Researcher: The target is large ribosomal subunit protein bL25 from Candidatus Kryptonia.

Target sequence: MTEIVLNAEIRKTGKSASNRLRMMGKVPGIYYAPGDEPLPIAVKESELKNLIYTTEAHIVKLKLGDGKEFKCVLKEVEFDPVTDKPIHFDLYGLKAGAKITLEVPIVLVGKAPGVEKGGIIEHLLHTVEVECLSDAIPEHIEVDISNLDIGDSIHVRDLNVPGVKILENELAVVVAVVPPRGIELEAEAEAKPAEEAQPSAPSKPESE

Starting minibinder: DFYRNMRIIMLLGKLQKELAKPDYDARRIERLLAHIKRLVDEAGDDSQEMQSFRRNYQRLLNQFRRMQ

Modeller: All structures and effects here come from computer predictions of the complex, not from measurement.

Researcher: What does K17→F do in the binder's first helix?

Modeller: Predicted affinity falls. K17 forms a salt bridge with target E168, hydrogen-bonds to the T127 backbone and lies against L125. Phenylalanine touches E129 and E168 but can make neither polar bond, which probably explains the cost. The pose also shifts, and binder Q16 loses its hydrogen bond to the target's V173 backbone.

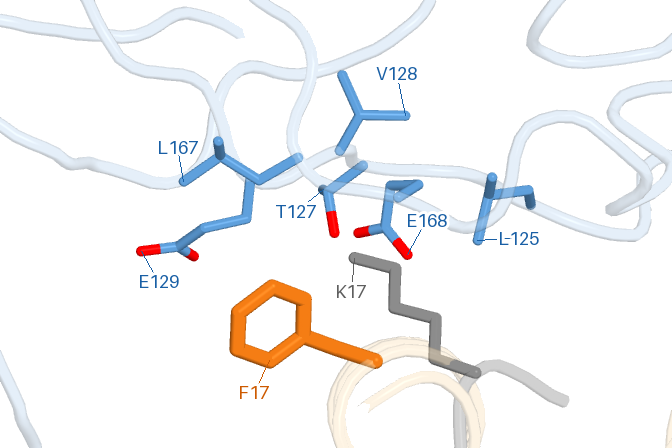
K17→F near target L125, T127, E129 and E168, with the old side chain gray, the new one orange and target residues blue. The close-ups each come from a single predicted structure, whose polar contacts are dashed; the text counts only contacts that most of the models share.

Researcher: And next door, Q16→D?

Modeller: The swap is predicted to be harmless. Aspartate gives up glutamine's contact and hydrogen bond with target V173, and in the shifted pose binder K17 loses several contacts too. Why these losses cost nothing is unclear. The starting design remains our template, the best so far and the base for each swap.

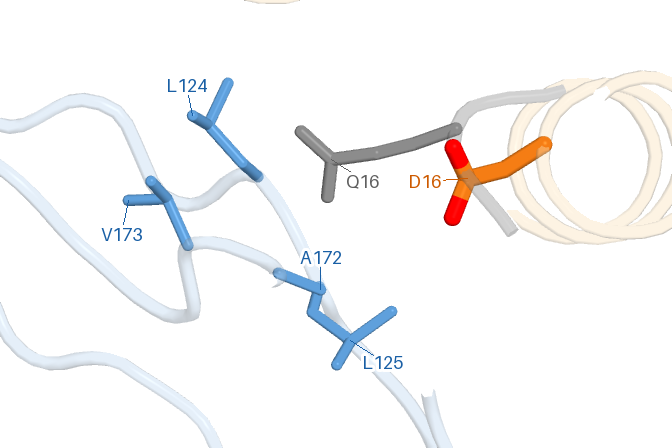
Q16→D beside target L125 and V173.

Researcher: How about K17→D?

Modeller: This design is expected to be a weaker binder. It has no reliable pose, so its contacts are unknown. A negative charge replacing the lysine that pairs with target E168 would plausibly be repelled, and both replacements suggest that the positive charge matters.

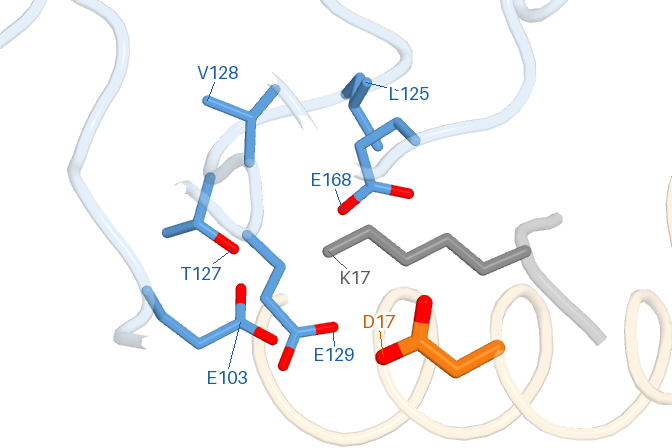
K17→D with target E103, T127, E129 and E168.

Researcher: What happens with Q48→E in the third helix?

Modeller: Computed binding holds level. Glutamine only grazes target I120, and glutamate finds no lasting partner, so little seems at stake.

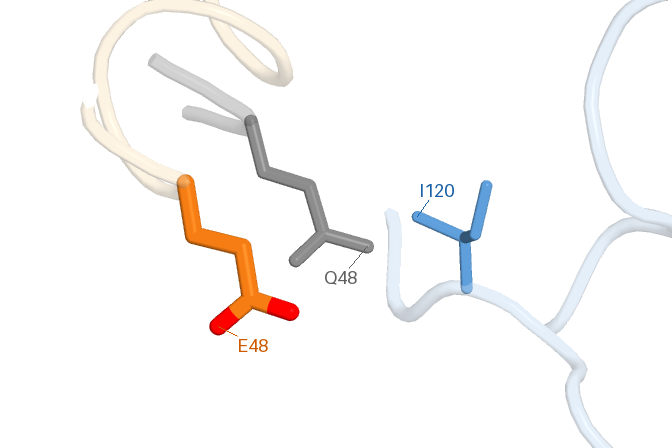
Q48→E next to target I120.

Researcher: And Y3→E, near the start of the first helix?

Modeller: Predicted affinity rises, and this design becomes the template. Tyrosine rests against target K49 and Y53. Glutamate keeps both contacts and adds a salt bridge to K49, a likely source of the gain. Binder F2 also settles against Y53, although binder K17 loses its hold on target L125 and T127.

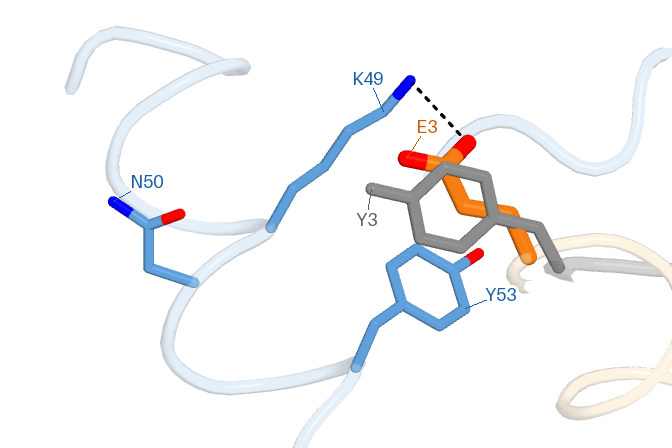
Y3→E facing target K49 and Y53.

Researcher: What about R65→K, toward the binder's far end?

Modeller: The predicted effect is neutral. The pose shifts, but the swap preserves the charge, and neither side chain stays in touch with the target.

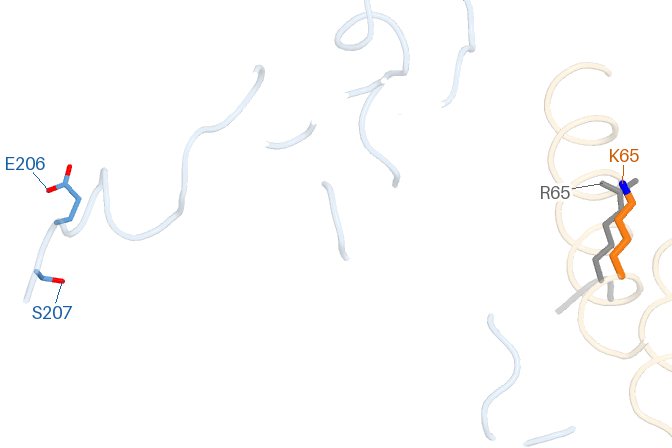
R65→K with target E206 and S207.

Researcher: Does Q58→L in the same helix matter?

Modeller: Computed binding is essentially unchanged, despite a shift in pose. Like glutamine, leucine has no regular target partner here, so its hydrophobic surface apparently goes unused.

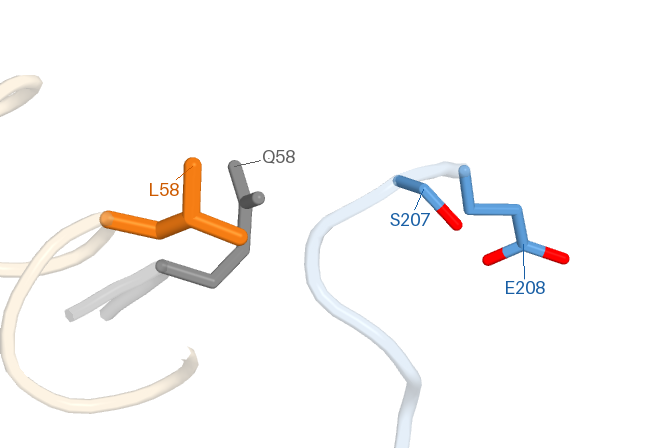
Q58→L with target S207 and E208.

Researcher: And L61→M, a turn further along?

Modeller: That is predicted to be harmless. One hydrophobic side chain replaces another, and neither engages the target consistently. None of these three swaps is carried forward.

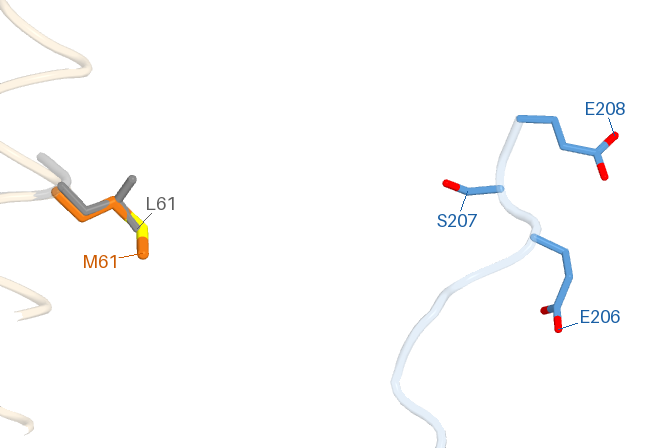
L61→M with target E206, S207 and E208.

Researcher: What does E3→G do to the template?

Modeller: Computed binding goes down sharply. With no side chain, glycine loses the salt bridge to target K49 and only brushes Y53. A new contact between binder R7 and target D84 does not compensate. Glycine also tends to loosen helices, which may add to the damage.

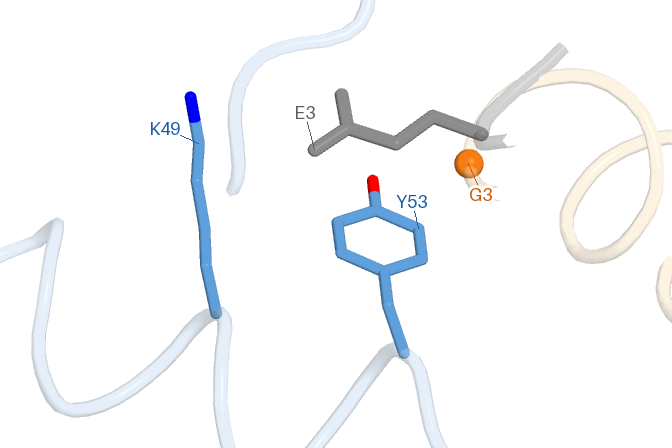
E3→G beside target K49 and Y53.

Researcher: And E3→D?

Modeller: Predicted affinity falls. Aspartate keeps the charge and still meets target Y53, but it is one carbon shorter and no longer pairs with K49, suggesting that reach matters as well as charge. Elsewhere, target D84 gains a contact with binder R7 but loses a salt bridge with binder R38.

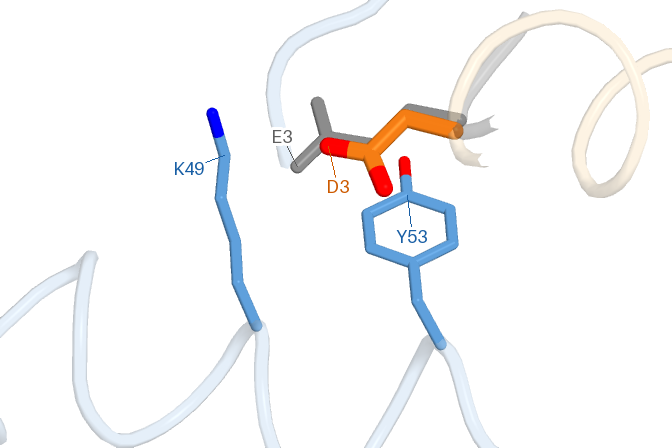
E3→D near target K49 and Y53.

Researcher: How does I9→F in the first helix fare?

Modeller: It is predicted to be harmful. Isoleucine leans on target H126, while phenylalanine touches both H126 and H123, so the local contacts don't explain the result. Binder R38 again loses its salt bridge to target D84 as binder R7 moves against that residue, so the larger ring may disturb the fit elsewhere.

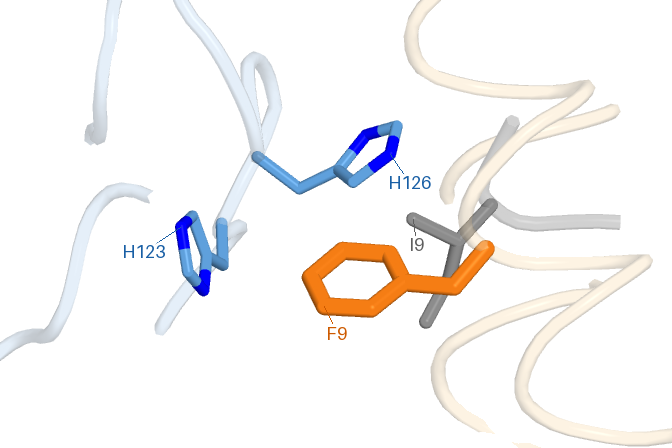
I9→F with target H123 and H126.

Researcher: What about H35→F, in the second helix?

Modeller: Computed binding goes down. Histidine sits against target P81 and hydrogen-bonds to D84. Phenylalanine touches both but has no polar atom to offer the carboxylate. The pose shifts, with the same changes at binder R7 and R38 as in the previous design. Losing two polar bonds to D84 is a plausible cause.

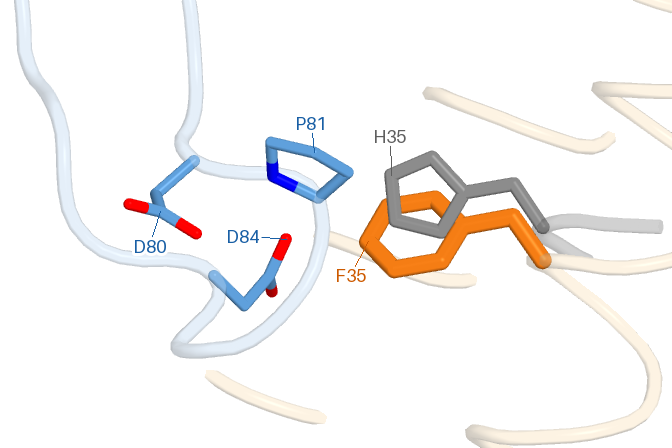
H35→F by target D80, P81 and D84.

Researcher: And E3→I?

Modeller: The predicted effect is negative. Isoleucine keeps the contact with target Y53 but cannot pair with K49, and the bridge from binder R38 to target D84 disappears as well. Hydrophobic contact alone seems a poor substitute for glutamate.

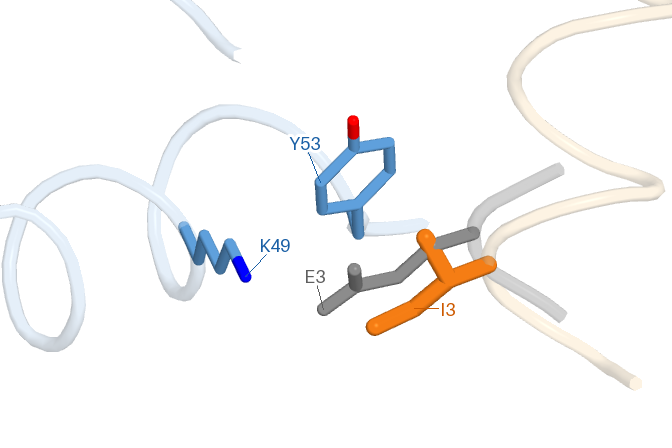
E3→I alongside target K49 and Y53.

Researcher: What does G13→R do, midway along the first helix?

Modeller: Predicted affinity rises greatly, making this the new template. Glycine has no stable contact, whereas arginine forms salt bridges with target E103 and E168. Its long, positive side chain appears well suited to this acidic patch.

The pose shifts too. Binder K14 now hydrogen-bonds to the target's V77 backbone, and binder R7 trades its salt bridge with target D84 for a simple contact there and a hydrogen bond to Y53. Binder M10 leaves Y53, and binder S52 loses its bond to target E122. The gain may therefore reflect the new seating as well as the new bridges.

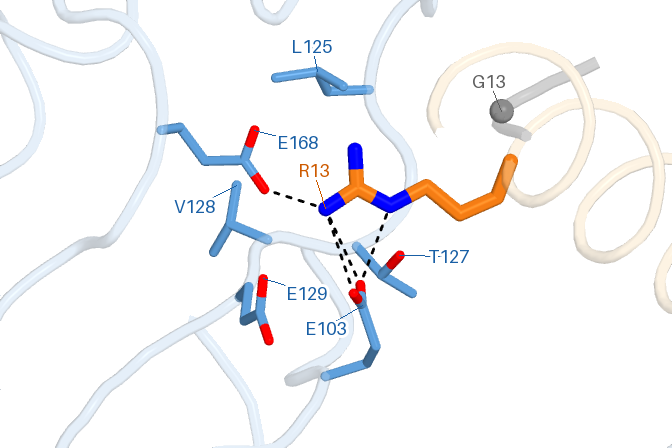
G13→R with target E103, E129 and E168.

Researcher: And R13→L?

Modeller: This is expected to be a much weaker binder. Leucine touches target E103 but forms neither salt bridge. Binder F53 picks up target H126, while binder E3 loses its bridge to K49 and binder N56 leaves target L124. Since leucine also favors helices, arginine's advantage over glycine probably comes from charge and reach more than from a steadier helix.

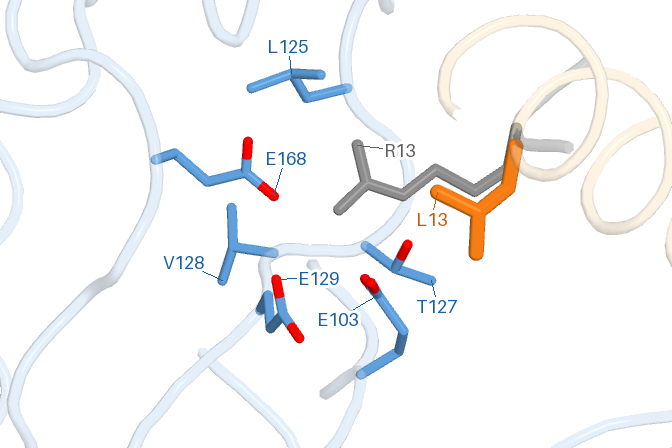
R13→L near target E103 and E168.

Researcher: What comes of M6→Q in the first helix?

Modeller: Predicted affinity stays about the same. Glutamine keeps methionine's contact with target Y53 and adds a hydrogen bond to the T54 backbone. As the pose shifts, binder F2 also meets T54, but binder E3 loses its bridge to K49. Gains and losses may cancel, and the template keeps M6.

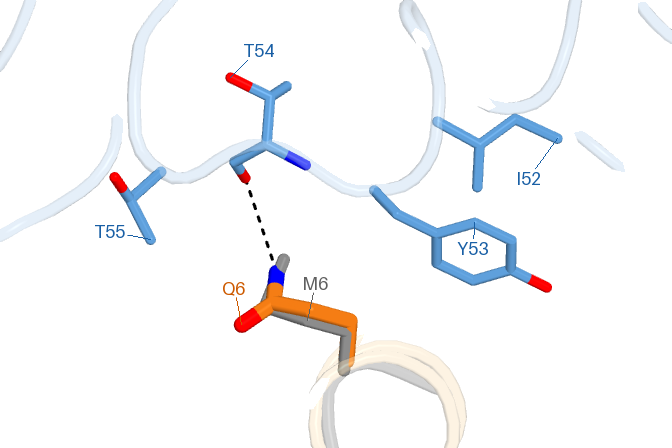
M6→Q beside target Y53 and T54.

Researcher: How about E3→W?

Modeller: Computed binding drops steeply. No dependable pose emerges, so the explanation is tentative: tryptophan cannot replace the salt bridge to target K49, and its bulk may fit poorly beside Y53.

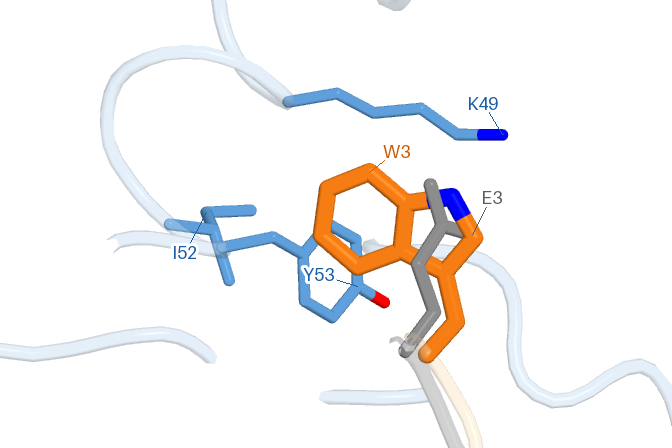
E3→W laid onto the template's pose, with target K49, I52 and Y53.

Researcher: And R59→V, in the third helix?

Modeller: It is predicted to be harmless. Arginine only skims target L124, and valine makes no persistent contact, so the position seems peripheral. The template is unchanged.

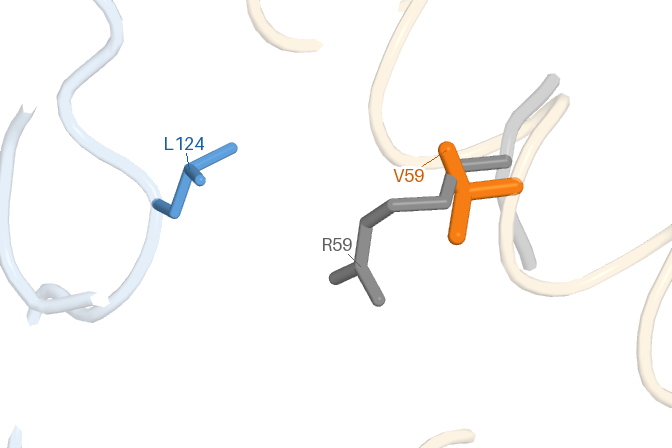
R59→V next to target L124.

Researcher: Which design comes out best overall?

Modeller: The one carrying Y3→E and G13→R. It is expected to be a far stronger binder than the start, and its interface is predicted with confidence.

Final sequence: DFERNMRIIMLLRKLQKELAKPDYDARRIERLLAHIKRLVDEAGDDSQEMQSFRRNYQRLLNQFRRMQ

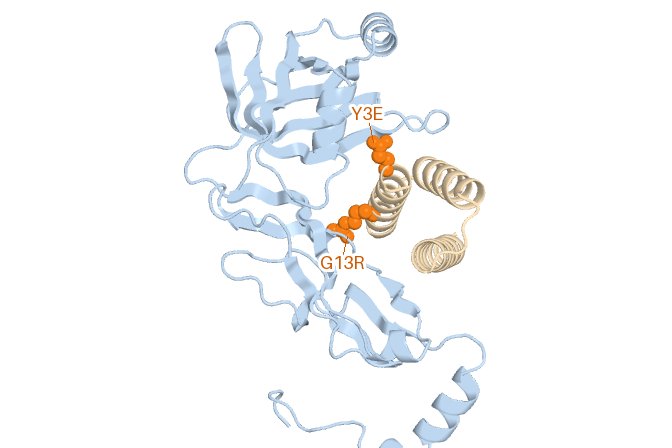
The final complex, with the target pale blue, the binder pale orange and the side chains that differ from the start as orange spheres.

Researcher: What does this target want from a binder?

Modeller: The predictions favor well-placed charges along the first helix. Binder position 13 does best with arginine, bridging target E103 and E168. Position 17 favors lysine, which pairs with E103 and E129 in the final model, while binder K14 pairs with target E76. At position 3, glutamate reaches target K49 and outperforms shorter, hydrophobic and aromatic alternatives.

Binder F2, M6, R7 and M10 cover the target's surface around I52, Y53 and F79, though only position 6 is varied, and it tolerates glutamine. Position 9 prefers isoleucine to phenylalanine against target H126. The second helix supplies polar partners for target D84 through H35 and R38. In the third, S52, R55 and N56 meet the target's E122 to L124 stretch, but their preferences are untested.

The swaps at binder positions 16, 48, 58, 59, 61 and 65 make little predicted difference. The predictions argue against glycine or tryptophan at 3, a negative charge at 17, and hydrophobic replacements for the polar side chains at 3, 13, 17 and 35.